Minibinder variants against a bacterial DUF3291 domain-containing protein

Target sequence: MPLAQLNISRMLAPDINHPIMADFVAQLDTINQLAEQSDGFIWRLTGDGNDATSLRPFDDERIIVNMSVWASVEQLQAFVFKSNHTAVMKDRRKWFEKPEQIMTVLWWIPTGHVPTVDEAKERLNQLNTNGPGPFAFTFRDVWPEPVETNFM

Starting binder: SLFQEIFDKIYPVLQKLMKEHNGKFTFKQVRKAAKRLAKKLGFKGKAMKTFKEALELFKDLLVYNFGPDADQ

Structure prediction before any mutation:
Amino acid sequence: MPLAQLNISRMLAPDINHPIMADFVAQLDTINQLAEQSDGFIWRLTGDGNDATSLRPFDDERIIVNMSVWASVEQLQAFVFKSNHTAVMKDRRKWFEKPEQIMTVLWWIPTGHVPTVDEAKERLNQLNTNGPGPFAFTFRDVWPEPVETNFM
Amino acid sequence: SLFQEIFDKIYPVLQKLMKEHNGKFTFKQVRKAAKRLAKKLGFKGKAMKTFKEALELFKDLLVYNFGPDADQ
């Protein structure tokens, strides 16, 4: 089964157009292209442009979302932890607050399903409320892929 | 870059700990295992300084992907 991933971050700036966000915005096409070229990449969420930074799915306007679908947990983990993606993570403290809750959620989806932001918000809420489980988890506590006949 | 090369050597340490502990590992365990690797590889001077910087980034990645208490 494919794996869906949502991460959120809260900007230190009031909006994406603030000058301190410029270096982050300048790197998005490169990072998104790196994801698209990675083994196991299936799909990613976009808004008005080639990224998701125009979307405001939360009441807090400083929250930026990123969502993608991958063929396996291992392929997504390789992209997150050992790709050239680490340059953006090195500078993350310039742009985003330190997390005060779990900001990244993983869940299994049926082949061909395109996850929605509302679906992802519910999975993130379940993770922060109930901890890791079959419906929402993290790289630390990966739940096994459900059997084919028990899609949830 | 030297930083990327060193960081990429730490990632297998994470993978091993995840398998051995079903994902129930601490950053302290990662740090200890990574320090053994640094000693085995003979990191000194600039390489050791770069190793410490890479390990700090790895801690930040754990916090962002595992939650705020992942730096323990």
């Amino acid at each position: 089964m494919p794996l869906a991933q949502l991460n959120i971050s809260r900007m230190l700036a009031p909006d994406i157009n603030h000058p301190i966000m410029a270096d982050f915005v300048a790197q998005l096409d490169t990072i998104n292209q790196l994801a698209e070229q990675s083994d196991g990449f299936i799909w990613r969420l976009t808004g008005d442009g080639n990224d998701a930074t125009s979307l405001r799915p939360f009441d807090d306007e400083r929250i930026i979302v990123n969502m993608s679908v991958w063929a396996s947990v291992e392929q997504l983990q390789a992209f997150v932890f050992k790709s050239n993606h680490t340059a953006v993570m090195k500078d993350r403290r310039k742009w985003f607050e330190k997390p005060e809750q779990i900001m990244t959620v993983l869940w299994w989806i049926p082949t061909g399903h395109v996850p929605t932001v509302d679906e992802a918000k519910e999975r993130l809420n379940q993770l922060n409320t109930n901890g890791p489980g079959p419906f929402a988890f993290t790289f630390r506590d990966v739940w096994p892929e459900p059997v084919e006949t028990n899609f949830m | 870059s030297l930083f990327q090369e060193i960081f990429d050597k730490i990632y297998p340490v994470l993978q091993k700990l995840m398998k051995e502990h079903n994902g129930k590992f601490t950053f302290k365990q990662v740090r200890k295992a990574a320090k053994r690797l640094a000693k085995k590889l003979g990191f000194k001077g600039k390489a050791m300084k770069t190793f410490k910087e890479a390990l700090e980034l790895f801690k930040d990645l754990l916090v962002y992907n595992f939650g705020p208490d992942a730096d323990q």

Every structure and every verdict on binding here came from computation, not measurement.

Round 1 tested P68Q, at a binder loop proline that rested against target Q101. The mutation was predicted to weaken binding, so the starting design remained the incumbent. The variant could not be placed reliably on the target, leaving no contacts to explain the loss.

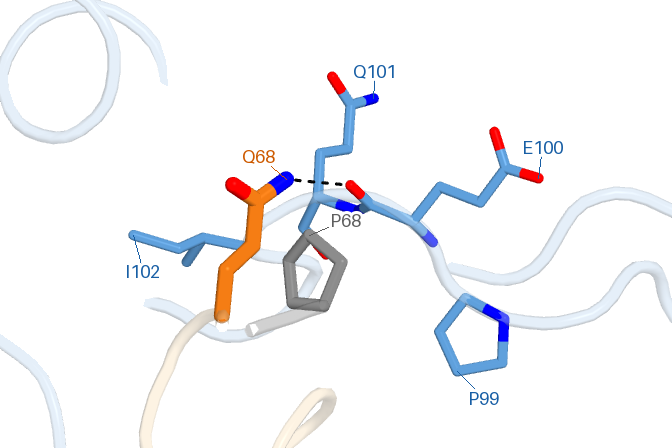
P68Q near target P99, E100, Q101 and I102, with the old side chain gray, the new one orange and target residues blue. Throughout, dashed lines are the polar contacts of just the one model drawn; the description keeps to bonds found in a majority of the models.

In round 2, K24H replaced a loop lysine that formed a salt bridge with target D141. It was predicted to be harmless but brought no gain and was not kept. Histidine hydrogen-bonded to the same aspartate, so one polar contact may have substituted for another.

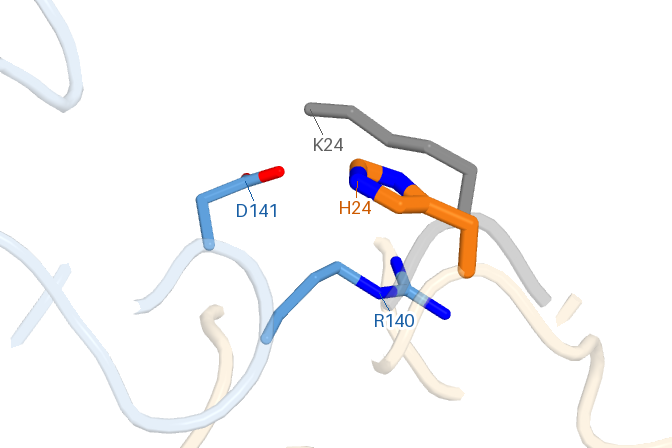
K24H beside target R140 and D141.

Round 3 introduced M18Q in the binder's first helix, where methionine lay against target Q77. Predicted binding strengthened, and this became the incumbent. Glutamine hydrogen-bonded to target Q77, while binder Y11 gained contact with target A78. An amide probably suited this polar partner better than a greasy side chain did.

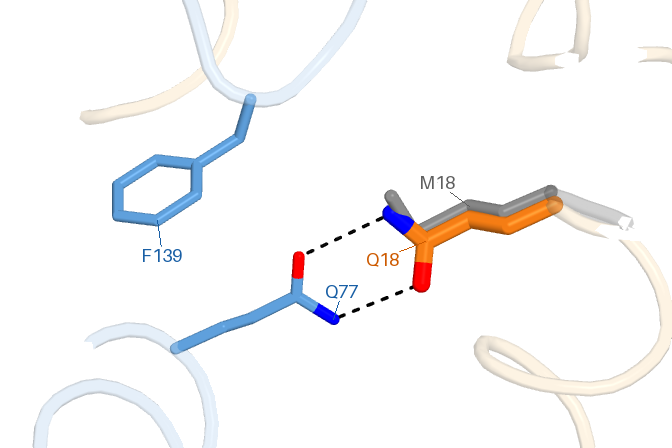
M18Q with target Q77 and F139.

Round 4 tried D8E, at a first-helix aspartate that grazed target S83. Predicted binding was essentially unchanged, and the incumbent stayed. Glutamate also only brushed the serine, so its extra length apparently added nothing.

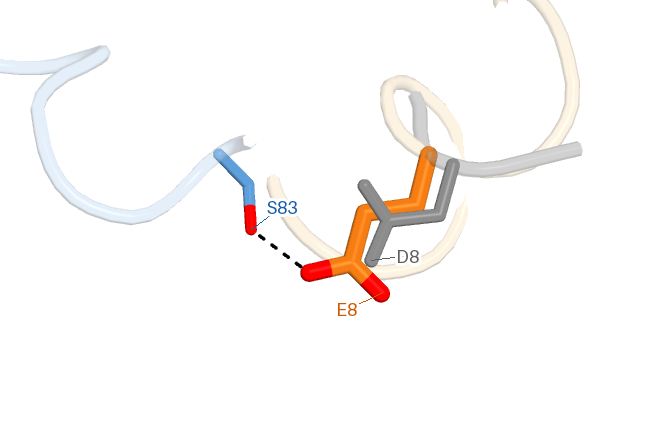
D8E next to target S83.

Round 5 made Y64Q in the third helix. The tyrosine leaned on target N7, M89 and R92 and hydrogen-bonded to target N7, S9 and the I8 backbone, with its own backbone bonded to target T104. The mutation was predicted to be helpful and was kept. Glutamine preserved those hydrogen bonds while giving up target M89 and R92, and binder D8 gained a bond to the target S83 backbone. The site seemed to need polar partners more than a bulky ring.

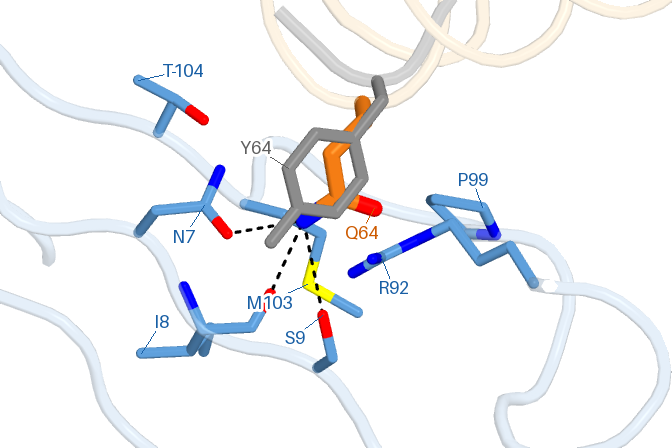
Y64Q among target N7, I8, S9, R92 and T104.

Round 6 combined L57M+P68E. In the incumbent, the third-helix leucine touched target T86 and K90, and the proline touched target E100, Q101 and I102. The pair was predicted to be very harmful and was dropped. Methionine met target M89 and K90, and glutamate formed a salt bridge with target R140, but the binder shifted and its Q4 and D8 lost contacts with target S83. Losing the rigid proline may have contributed, though the two effects were not separated.

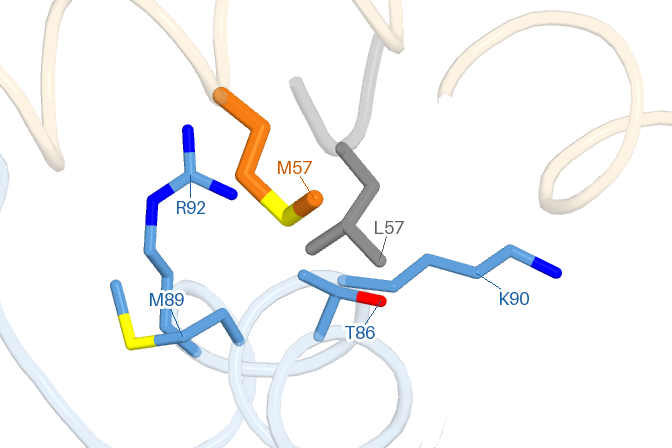
L57M with target T86, M89, K90 and R92.

In round 7, Q15L replaced a first-helix glutamine with no consistent target contact. It was predicted to strengthen binding and joined the incumbent. Leucine only skimmed target Q77, so contacts explained little; its preference for helices may have helped.

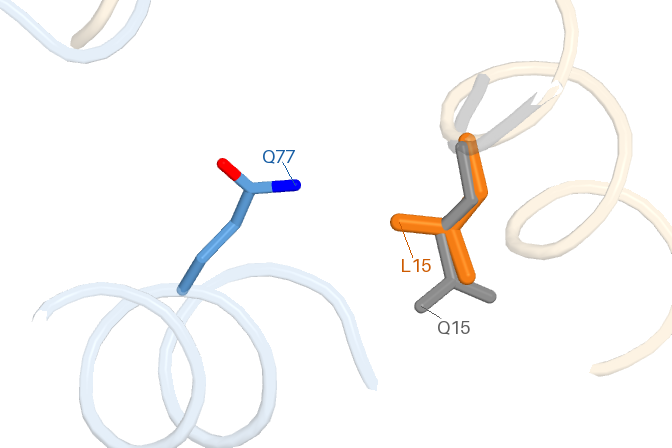
Q15L near target Q77.

Round 8 tested Q18T, at the glutamine hydrogen-bonded to target Q77. Predicted binding weakened greatly, and glutamine stayed. Threonine made no lasting contact, and binder Y11 lost its hydrogen bonds to target Q77 and A78. The branched side chain was probably too short to bridge the gap.

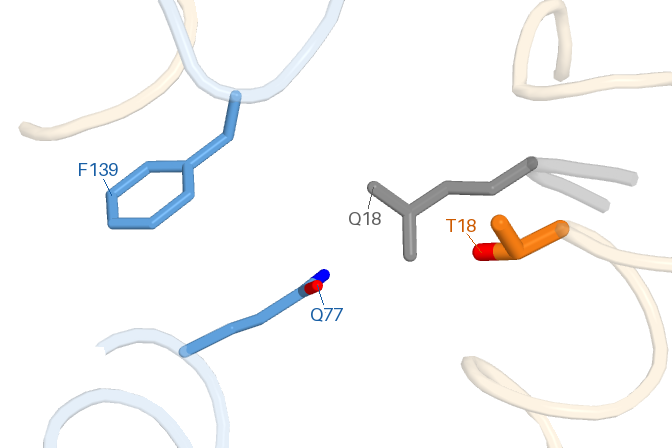
Q18T with target Q77 and F139.

Round 9 exchanged the same hydrogen-bonding glutamine for the starting residue, Q18M. This was predicted to be very harmful and was rejected. Methionine reached target Q77 without a hydrogen bond, and binder D8 and Y11 lost bonds to the target backbone. As in round 3, though by a wider margin in this background, reach alone seemed insufficient.

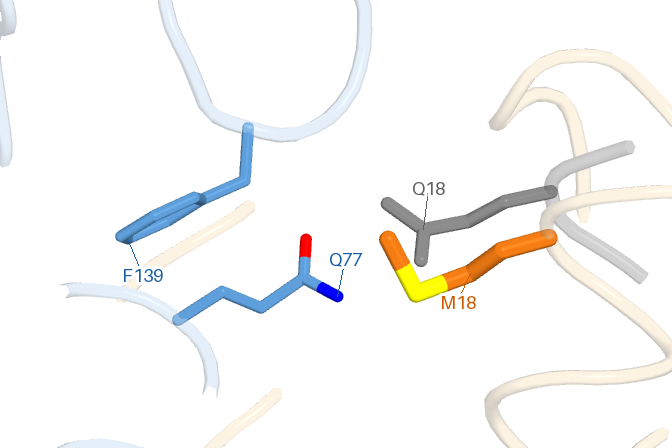
Q18M with target Q77 and F139.

Round 10 brought Y11T. This first-helix tyrosine lay across target Q77, A78, F81 and K82, hydrogen-bonding to Q77 and the A78 backbone. A large weakening of binding was predicted, so the incumbent stood. Threonine made only a hydrogen bond to the target F81 backbone, and binder N65 lost contact with that residue. A small side chain presumably could not cover the surface the ring had spanned.

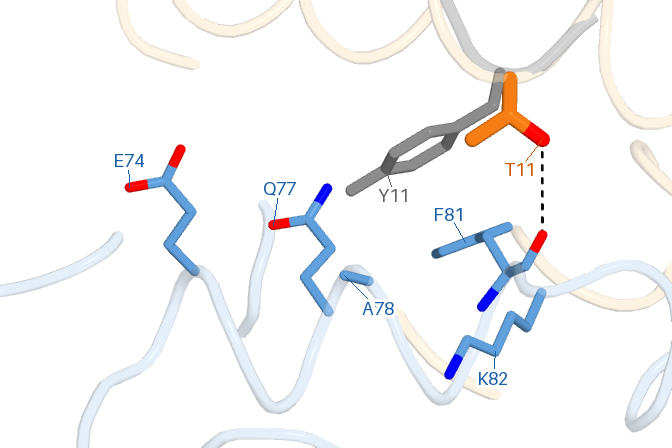
Y11T facing target E74, Q77, A78, F81 and K82.

Round 11 paired two loop mutations, F25V+D69E. The phenylalanine's backbone hydrogen-bonded to target R140, which the aspartate only brushed. Together they were predicted to be helpful, and both were carried forward. Valine scarcely met the arginine, but glutamate formed a salt bridge with it and binder K24 settled against it. Some contacts vanished, including binder Q64 with target S9 and binder D71 with target K98. Glutamate's longer reach was a plausible benefit, but neither mutation was tested alone.

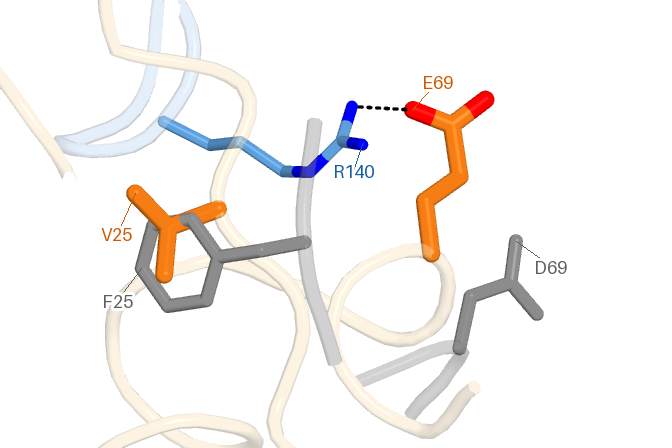
F25V+D69E around target R140.

Round 12 tried L15M+E69L, changing the leucine that skimmed target Q77 and the glutamate paired with target R140. The combination was predicted to weaken binding sharply and was discarded. Methionine had no consistent contact, and the new leucine merely grazed the arginine. The lost salt bridge was a likely factor, although L15M could have shared the blame.

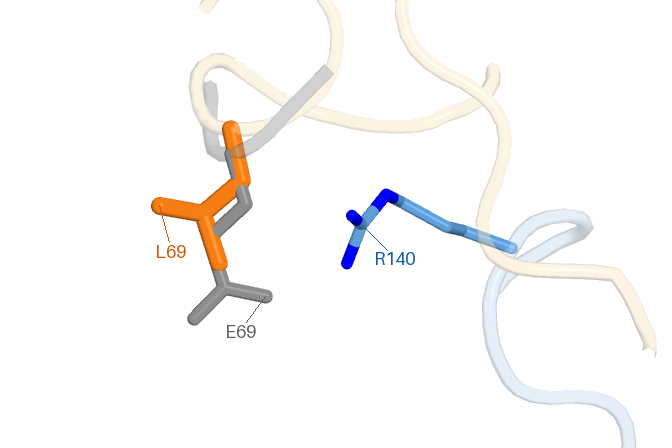
E69L beside target R140.

In round 13, L14W replaced a first-helix leucine resting on target F81. It was predicted to be very harmful, and leucine was retained. Tryptophan touched both Q77 and F81 of the target, but binder Q18 lost its hydrogen bond to target Q77. The large ring probably crowded its neighbor out of a useful interaction.

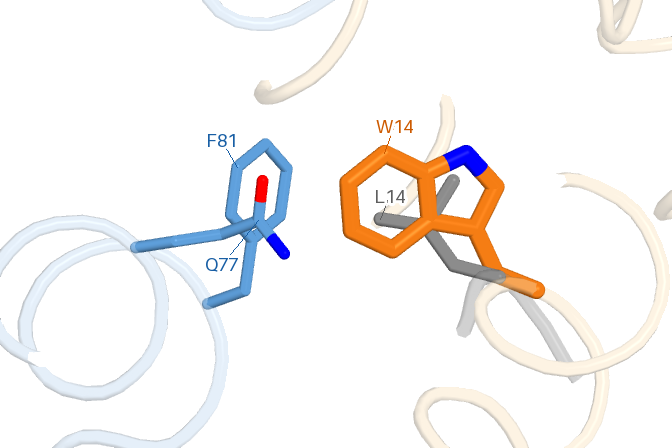
L14W against target Q77 and F81.

Round 14 returned to the glutamine bonded to target Q77, with Q18R. Predicted binding was much weaker, and the incumbent held. Arginine still bonded to target Q77 and also reached the target F139 backbone. However, binder Y11 lost its packing against target Q77, binder P68 left target I102, and binder E69 lost its salt bridge. The added length and positive charge may have disturbed more than they contributed.

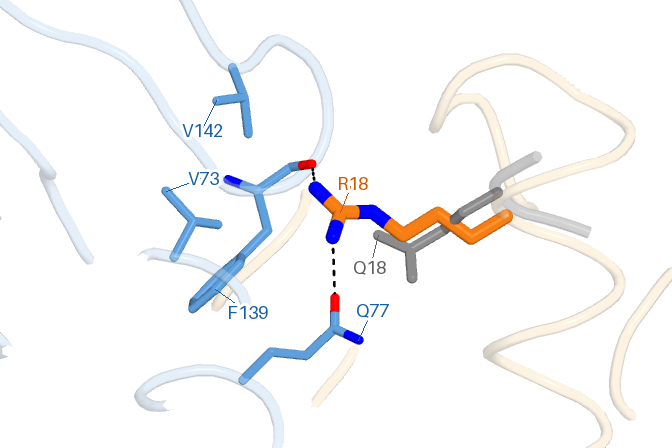
Q18R among target V73, Q77, F139 and V142.

Round 15 combined Y11V+A70S. The tyrosine covered target Q77, A78 and F81, while the loop alanine lightly touched target R140. The pair was predicted to be very harmful and was set aside. No trustworthy arrangement of the complex emerged. Round 10 made the missing tyrosine the likelier cause, without clearing A70S.

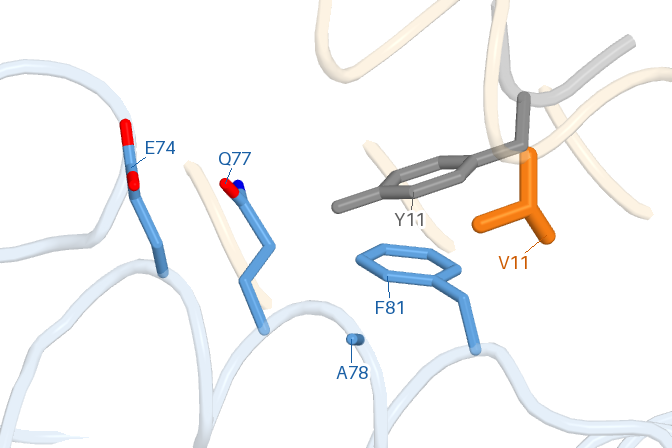
Y11V with target E74, Q77, A78 and F81.

Round 16 tested P68A, with the proline now lying against target I102. It was predicted to weaken binding greatly, so proline stayed. Alanine made no lasting contact, the binder shifted, and its D8 lost hold of target S83. Together with rounds 1 and 6, this suggested that proline's constrained backbone helped seat the whole binder.

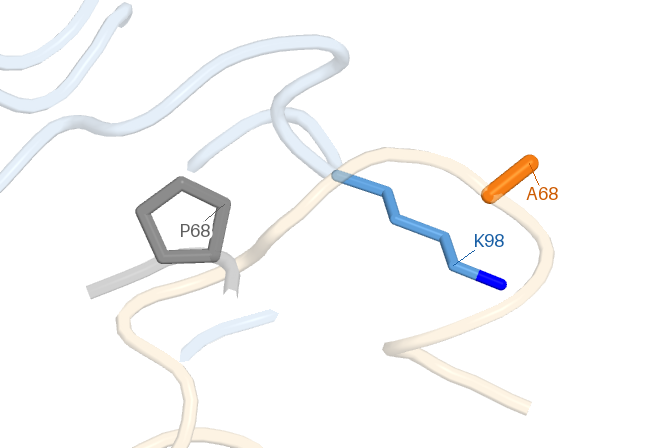
P68A near target K98, with the old binder laid onto the new pose.

Round 17 made K35R, at a second-helix lysine with no regular target contact. The mutation was predicted to be harmless, with no advantage, and was not adopted. Arginine likewise stayed clear of the target, which probably explained the indifference.

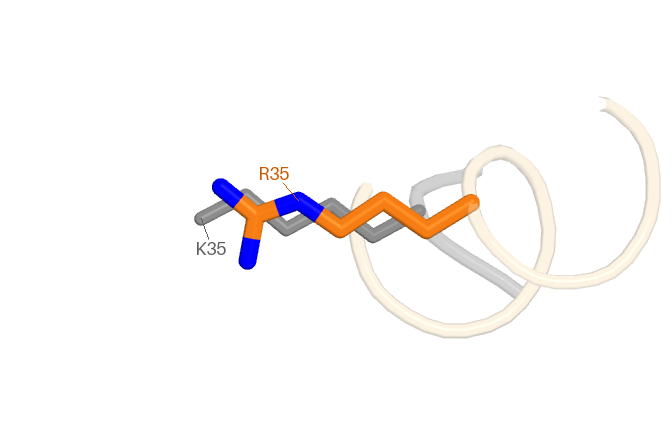
K35R, with no target residue close enough to be drawn.

The best design was the incumbent from round 11, carrying Q15L+M18Q+F25V+Y64Q+D69E. It had a confidently modelled interface and was predicted to bind far more strongly than the start.

Final binder: SLFQEIFDKIYPVLLKLQKEHNGKVTFKQVRKAAKRLAKKLGFKGKAMKTFKEALELFKDLLVQNFGPEADQ

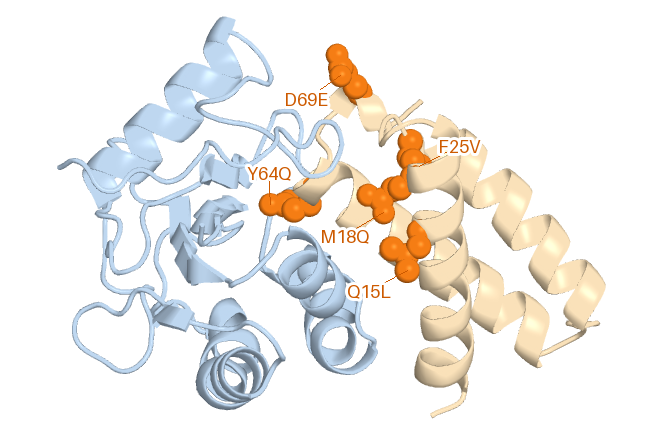
The final complex, with the target pale blue, the binder pale orange and side chains that differ from the start as orange spheres.

The predictions favored a binder that surrounded target F81 with nonpolar and aromatic side chains, here F7, Y11, L14, F58, L61, L62 and F66. Only positions 11 and 14 of these were varied: 11 favored tyrosine, with its broad ring and hydrogen-bonding tip, and 14 favored leucine over tryptophan. Around that core, the preferred binder residues were polar partners of suitable length: glutamine at 18 for target Q77, glutamine at 64 for target N7 and the I8 backbone, and lysine or histidine at 24 for target D141. Glutamate at 69, facing target R140, was favored together with valine at 25, as were leucine at 15 and proline at 68.

The predictions argued against shrinking binder Y11, crowding position 14, replacing binder P68, or making position 18 shorter, nonpolar or positively charged, and less directly against removing the charge at 69. New contacts were no guarantee of stronger predicted binding when they came at the expense of established ones.